The target is a thioredoxin domain-containing protein from Pseudomonadota.

Target sequence: MALMYTPDEKQNLKAPHFENLLGTDGEKYNLQKVQKESGFLVMFICNHCPYVKGIMDRLPQTMEKLQKMGFGVIAINSNDAIEYEEDNFDNMVTFAKNNKFTFPYVVDEKNIVADQYEAICTPDFFLFNADGNLEYRGRLDSSGKNPASEETVPELLNAAQEIAIGGSFSGKQIPSMGCSIKRSHSDSD

Starting minibinder: NSFSSALEAVRQYRAKAHYILRRYGLEPKDLTEEQRAFFRKGLSEFMETGEFPEGLEEKFKELLQ

Here is the predicted structure of the unmutated complex.
Amino acid sequence: MALMYTPDEKQNLKAPHFENLLGTDGEKYNLQKVQKESGFLVMFICNHCPYVKGIMDRLPQTMEKLQKMGFGVIAINSNDAIEYEEDNFDNMVTFAKNNKFTFPYVVDEKNIVADQYEAICTPDFFLFNADGNLEYRGRLDSSGKNPASEETVPELLNAAQEIAIGGSFSGKQIPSMGCSIKRSHSDSD
Amino acid sequence: NSFSSALEAVRQYRAKAHYILRRYGLEPKDLTEEQRAFFRKGLSEFMETGEFPEGLEEKFKELLQ
């Protein structure tokens, strides 16, 4: 398993479309359902990555703050659940329940959405403004997989606040580090 | 629920922030890190307390030096 870092240079990206993604709540999600007045966050996570687990003590609370500021939030599991059963749908339901997710957690089968976003690892956060333009792609905060402290800089939340106020983020984004997304081994084209 | 009340606070703060920026001929993309942190802190305080930050424009003006 290789450690991956997301890009440190800001990208010009309009949010790729997705539809019919099954959530742990039994509902189907498309991009339009996630778009809200201030913008939206698309994050790639999984149930067992240490870099995802290491931020779970603060990730759900950060997402509630984004939602309170008028952001939509969606989490996407793109890992191959056949080979990595810990990432199967039943375990996603348990993970979302145990961590009290207030946002959809959906399945991306065969890495289709991950490829469209060019997602690299878990966690990988894509924060878009209301127009669907990428404004921040980086880590949740300065503690990474380590426990937060009073000195922790909440970089993703700071970016969301700036987007909510002014529609854009012009500061530096800090790369996220995580485990590579576990790609499907399909024999069909 | 609290999301509805919080969103109204964000809308009010955004409107005031844009009003202030317009008075000084600024756009959000032109702000320094210190100015961005100033507005972030004010938003957080307003959402937490329900009380609009006193003297927001006057304090921002001090950051234009």
């Amino acid at each position: 398993m290789a450690l991956m870092y997301t890009p440190d240079e800001k990208q010009n990206l309009k949010a790729p479309h997705f539809e019919n993604l099954l959530g742990t709540d039994g509902e189907k999600y498309n991009l339009q359902k996630v778009q809200k007045e201030s913008g939206f966050l698309v994050m790639f996570i999984c149930n067992h990555c240490p870099y995802v687990k290491g931020i779970m003590d603060r990730l759900p609370q950060t997402m509630e703050k984004l939602q309170k500021m008028g952001f939509g939030v969606i989490a996407i599991n793109s890992n191959d659940a056949i080979e990595y059963e810990e990432d199967n749908f039943d375990n996603m339901v348990t993970f979302a329940k145990n961590n009290k997710f207030t946002f959809p957690y959906v399945v991306d089968e065969k890495n289709i959405v991950a490829d469209q976003y060019e997602a690299i690892c878990t966690p990988d956060f894509f924060l878009f403004n209301a127009d669907g333009n990428l404004e921040y792609r980086g880590r949740l905060d300065s503690s990474g997989k380590n426990p937060a402290s009073e000195e922790t800089v909440p970089e993703l939340l700071n970016a969301a606040q700036e987007i909510a106020i002014g529609g854009s983020f012009s500061g530096k984004q800090i790369p996220s580090m995580g485990c590579s997304i576990k790609r499907s081994h399909s024999d069909s084209d | 629920n609290s999301f509805s009340s919080a969103l109204e606070a964000v809308r009010q703060y955004r409107a005031k922030a844009h009003y202030i920026l317009r008075r000084y001929g600024l756009e959000p993309k032109d702000l320094t890190e210190e100015q961005r942190a100033f507005f972030r802190k004010g938003l957080s305080e307003f959402m937490e307390t329900g009380e609009f930050p006193e003297g927001l424009e006057e304090k921002f003006k001090e950051l234009l030096q």

The structures and binding outcomes described here are all computed predictions, not measurements.

Q: The binder's Arg14, on helix 1, forms a salt bridge with target Glu37, hydrogen-bonds to Ser38 and the Ala164 backbone, and rests against Ile165. What does Arg14Leu do?

A: Predicted affinity falls sharply, and no reliable bound structure emerges. Leucine can supply neither the charge nor the side-chain hydrogen bonds that probably anchor this helix. The starting design remains the parent sequence.

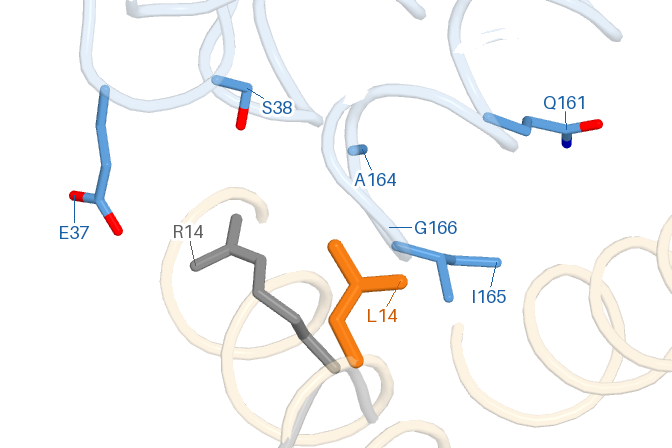
Arg14Leu laid onto the parent's pose near target Glu37, Ser38, Ala164 and Ile165, with the old side chain gray, the new one orange and target residues blue. These views use one predicted model apiece and draw its polar contacts as dashes; the discussion ignores those that don't recur across predictions.

Q: On binder helix 2, Arg36 lies against target Glu162 and forms a salt bridge with it. How does Arg36Gln fare?

A: It brings a large fall in predicted affinity, with no dependable pose. Neutral glutamine cannot form the salt bridge, and may leave the repulsion between binder Glu33 and target Glu162 less well offset.

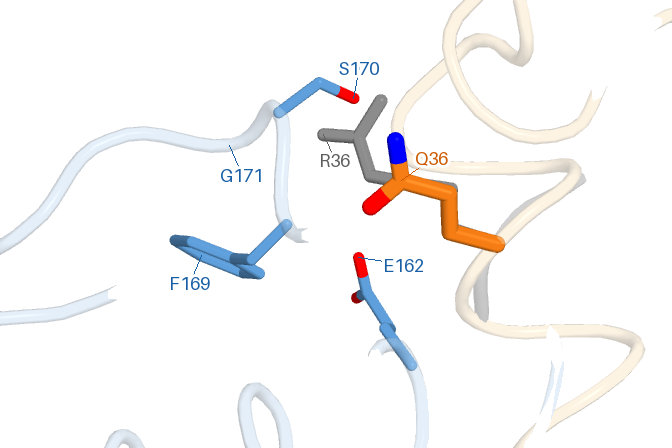
Arg36Gln laid onto the parent's pose near target Glu162, Phe169 and Ser170.

Q: Phe39, also on binder helix 2, only grazes target Ile165. What follows from Phe39Lys?

A: Predicted affinity falls steeply, and the binder's placement becomes uncertain. So light a contact hardly explains this. The ring may support the binder's own core, where a charge would be poorly tolerated.

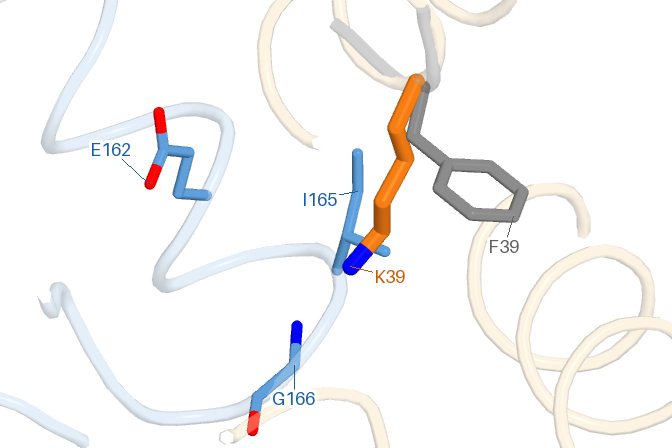
Phe39Lys laid onto the parent's pose near target Glu162, Ile165 and Gly166.

Q: A candidate combines Arg14Leu, His18Ala and Arg40Ala. Besides Arg14's network, this involves His18's hydrogen bond to the target's Ile165 backbone. Binder Arg40 lies along target Asn158, Gln161 and Glu162, hydrogen-bonding to the first and pairing with the charge of the last. What happens?

A: Predicted affinity falls a long way, without a credible pose. All three swaps remove polar groups, but Arg14Leu alone was similarly damaging, so the cost of the other two is unknown.

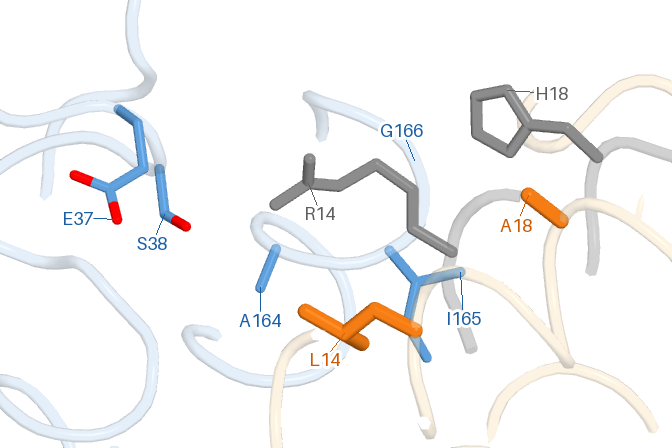
Arg14Leu and His18Ala with target Glu37, Ser38, Ala164 and Ile165.

Q: Binder Phe3 contacts target Gln67 and Lys68, Tyr13 contacts Ile165, and Ser44 hydrogen-bonds to Gln161. What comes of Phe3Tyr, Tyr13Val and Ser44Lys together?

A: Predicted affinity falls. Tyr3 keeps only Lys68, Val13 still meets Ile165, and Lys44 merely brushes Gln161. Binder Phe39 settles against Ile165, but the hydrogen bonds from His18 to Ile165 and from Arg40 to Asn158 disappear. Lost polar contacts may explain the decline, though no single swap can be blamed.

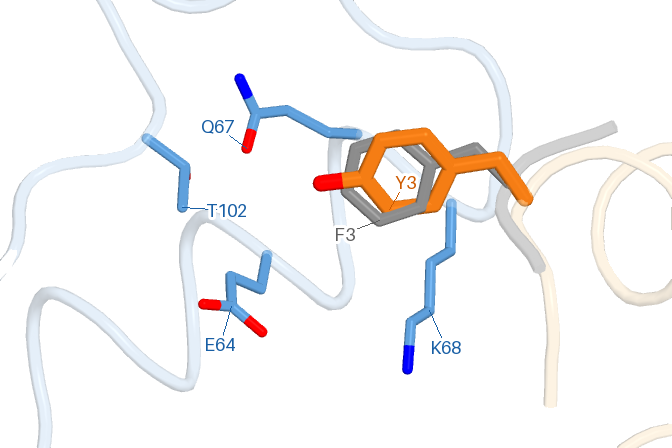
Phe3Tyr with target Glu64, Gln67 and Lys68.

Q: Ala6, early in binder helix 1, sits against target Lys68. What is the effect of Ala6Asn?

A: Predicted affinity rises, and this candidate becomes the parent sequence. Asn6 still touches Lys68, while binder Arg11 now rests against target Glu37 in addition to their salt bridge. A larger polar side chain may fit better beside the lysine and settle the helix, although no new hydrogen bond appears.

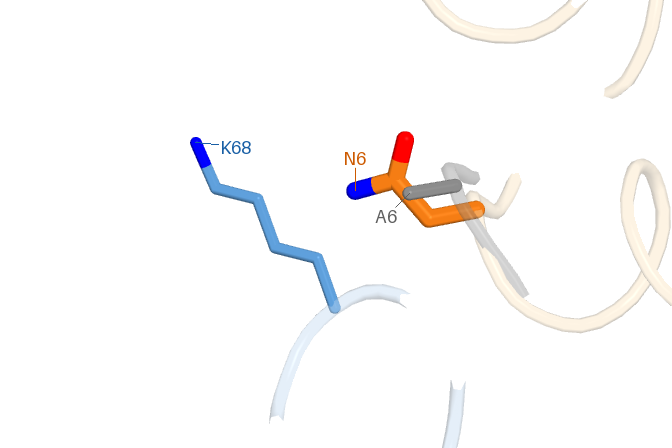
Ala6Asn beside target Lys68.

Q: Tyr13, on binder helix 1, leans on target Ile165. How does Tyr13Ala compare with the new parent?

A: Predicted affinity falls heavily. Ala13 has no lasting contact with the target, and a new hydrogen bond from the binder's Lys29 backbone to target Ser170 does not compensate. Alanine is probably too small to cover the hydrophobic isoleucine.

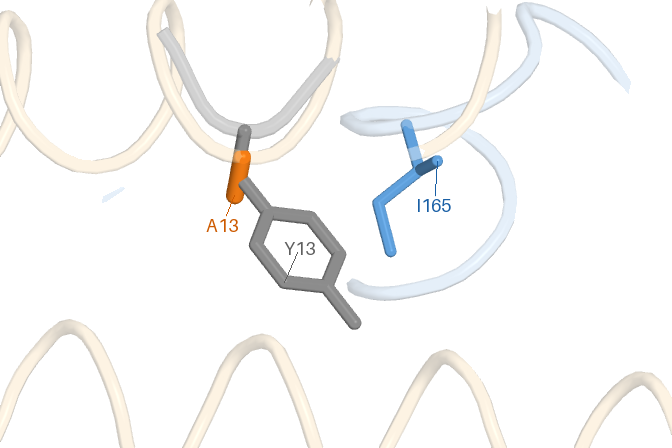
Tyr13Ala beside target Ile165.

Q: Leu7, on the same binder helix, touches target Glu37. Does Leu7Ile make a difference?

A: Predicted affinity is essentially unchanged, and the parent stays. Ile7 keeps the Glu37 contact, suggesting that either of these similarly sized hydrocarbon side chains can fill the space.

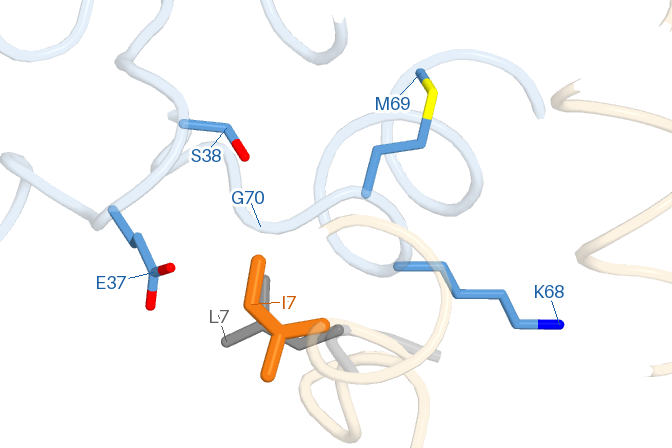
Leu7Ile near target Glu37, Ser38, Lys68 and Met69.

Q: Binder Asn6 lies against target Lys68. What does Asn6Glu bring?

A: Predicted affinity holds about level, so Asn6 is retained. Glu6 touches Lys68, and binder Phe3 regains a contact with that lysine. Despite the opposite charges, no salt bridge appears, which suggests that fit matters more than charge here.

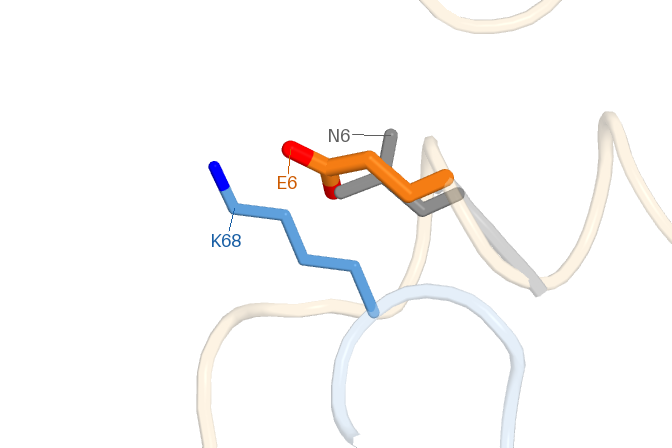
Asn6Glu beside target Lys68.

Q: Binder Leu7 meets target Glu37, Tyr13 meets Ile165, and Arg36 forms its salt bridge with Glu162. How do Leu7Glu, Tyr13Glu and Arg36His perform together?

A: The fall in predicted affinity is large, and no trustworthy complex is modelled. Glu7 could repel Glu37, Glu13 would put charge beside a hydrophobic residue, and histidine is shorter than arginine and mostly neutral. Any of these could contribute.

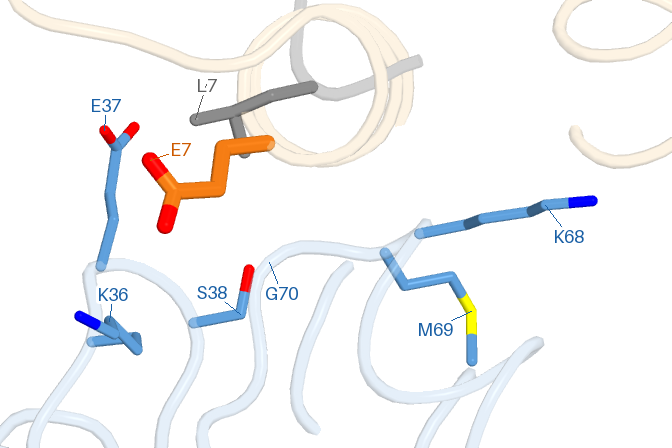
Leu7Glu laid onto the parent's pose near target Lys36, Glu37 and Ser38.

Q: Leu43, on binder helix 2, nestles against target Ile165. What about Leu43Lys?

A: Predicted affinity falls sharply, leaving the bound arrangement unresolved. The likely cause is a charged group entering a hydrophobic part of the interface, where it would give up water without finding a partner.

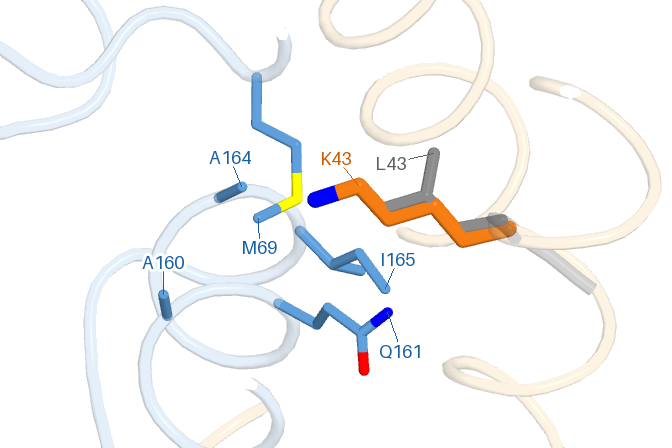
Leu43Lys laid onto the parent's pose near target Met69, Gln161, Ala164 and Ile165.

Q: Binder Ala17 just reaches target Ile165, Leu43 rests on it, and Ser44 hydrogen-bonds to Gln161. What results from Ala17Leu, Leu43Lys and Ser44Phe?

A: Here too predicted affinity falls far, with no convincing pose. Leu17 might crowd the interface, and Phe44 cannot keep serine's hydrogen bond. However, Leu43Lys could account for the result by itself.

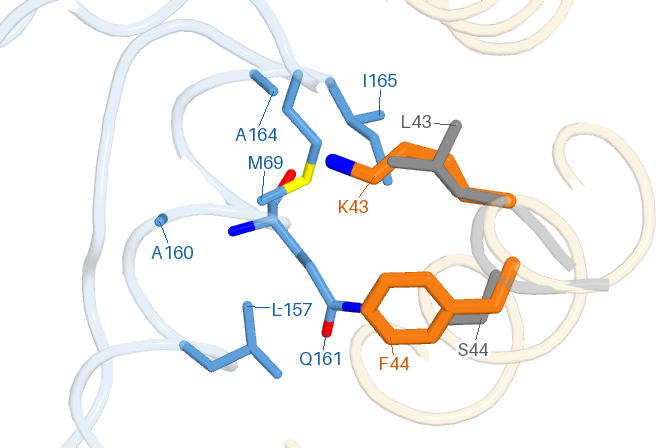
Leu43Lys and Ser44Phe laid onto the parent's pose near target Met69, Leu157, Gln161 and Ile165.

Q: Binder Arg11 lies against target Glu37 in a salt bridge, Tyr13 covers Ile165, and Arg14 links Glu37, Ser38, Ala164 and Ile165. How does a candidate with Arg11Gln, Tyr13Leu and Arg14Pro do?

A: Predicted affinity falls steeply, and the binder cannot be placed reliably. Both positive partners of Glu37 are gone, and proline probably disrupts helix 1. Leu13 cannot be judged separately against that background.

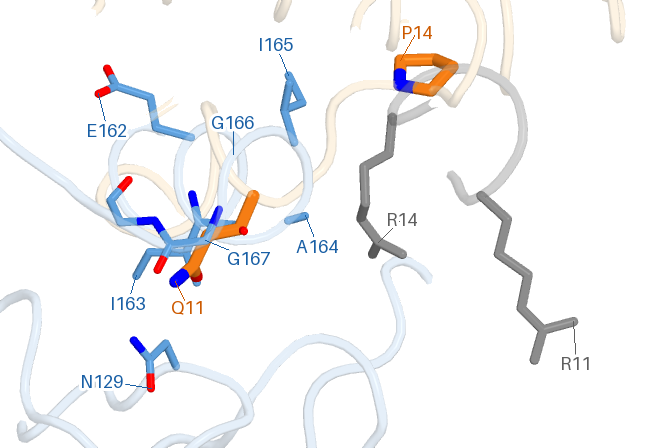
Arg14Pro and Arg11Gln laid onto the parent's pose near target Ala164, Ile165 and Gly166.

Q: Binder Asn6 touches target Lys68, Arg14 holds its polar network, and both Arg14 and Leu43 touch Ile165. What do Asn6Asp, Arg14Lys and Leu43Met do?

A: Together they make predicted affinity fall. Asp6 stays on Lys68, and Met43 reaches Met69 and Gln161 as well as Ile165. Lys14 retains only the Ile165 contact, and binder Arg11 no longer lies snugly against Glu37. Lysine plausibly cannot reproduce the bonds of arginine's broad guanidinium group, though that swap is not tested alone.

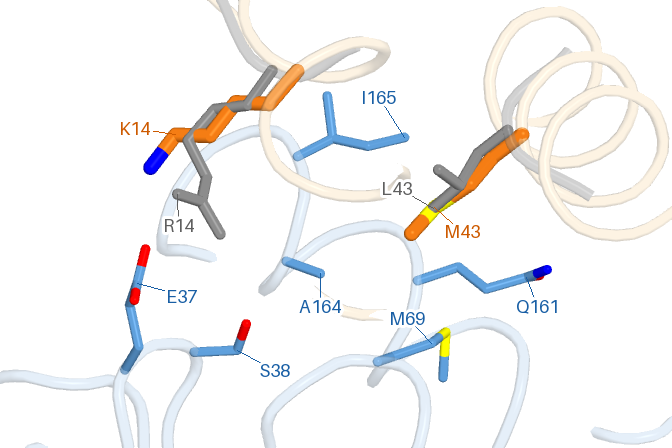
Leu43Met and Arg14Lys with target Glu37, Ser38, Met69, Gln161 and Ile165.

Q: In the parent, binder Tyr13 contacts target Ile165, while Phe3 on helix 1 and Lys41 on helix 2 have no consistent target contact. What is the result of Phe3Met, Tyr13Phe and Lys41Ala?

A: Predicted affinity rises, and all three swaps are carried forward. Met3 lies against target Gln67 and Lys68, Phe13 keeps the Ile165 contact, and Ala41 makes none. Flexible methionine may fit this edge better, and phenylalanine preserves the ring without the hydroxyl, but their separate contributions are unknown.

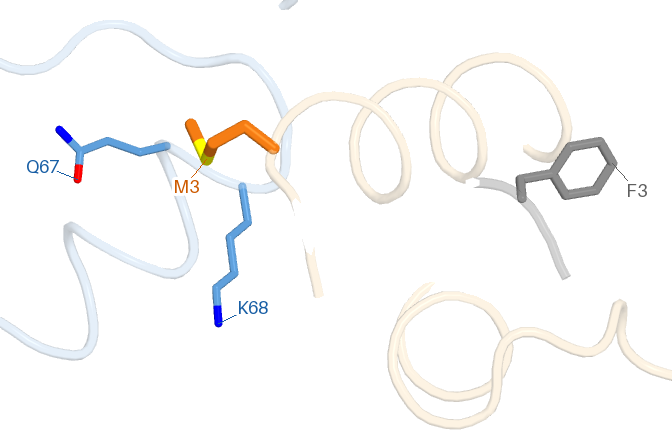
Phe3Met beside target Gln67 and Lys68, with the old binder laid onto the new pose.

That candidate is the best overall. It differs from the start by Phe3Met, Ala6Asn, Tyr13Phe and Lys41Ala, and has much higher predicted affinity and a confidently modelled interface.

Final minibinder: NSMSSNLEAVRQFRAKAHYILRRYGLEPKDLTEEQRAFFRAGLSEFMETGEFPEGLEEKFKELLQ

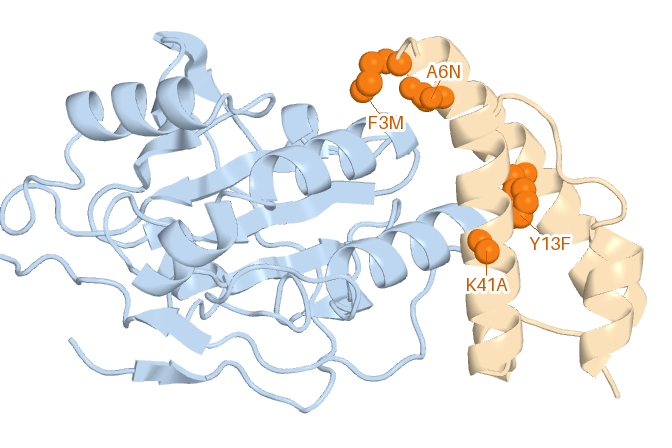
The whole final complex, with the target pale blue, the binder pale orange and side chains that differ from the start as orange spheres.

The predictions favor hydrophobic cover for target Ile165, flanked by polar anchors. On the binder, that means an aromatic ring at position 13, leucine at 43 and phenylalanine kept at 39. Arg14 ties together target Glu37, Ser38 and the Ala164 backbone, while Arg36 pairs with Glu162. Binder Arg11, His18, Arg40 and Ser44 add polar contacts, though none was changed alone.

Near the target's Gln67 to Met69 stretch, the favored binder has Met3, Asn6 or Glu6, and the untested Val10 and Met47. Position 7 accepts leucine or isoleucine. The predictions argue against putting lysine at 39 or 43, shrinking 13 to alanine, or giving up the arginines at 14 and 36.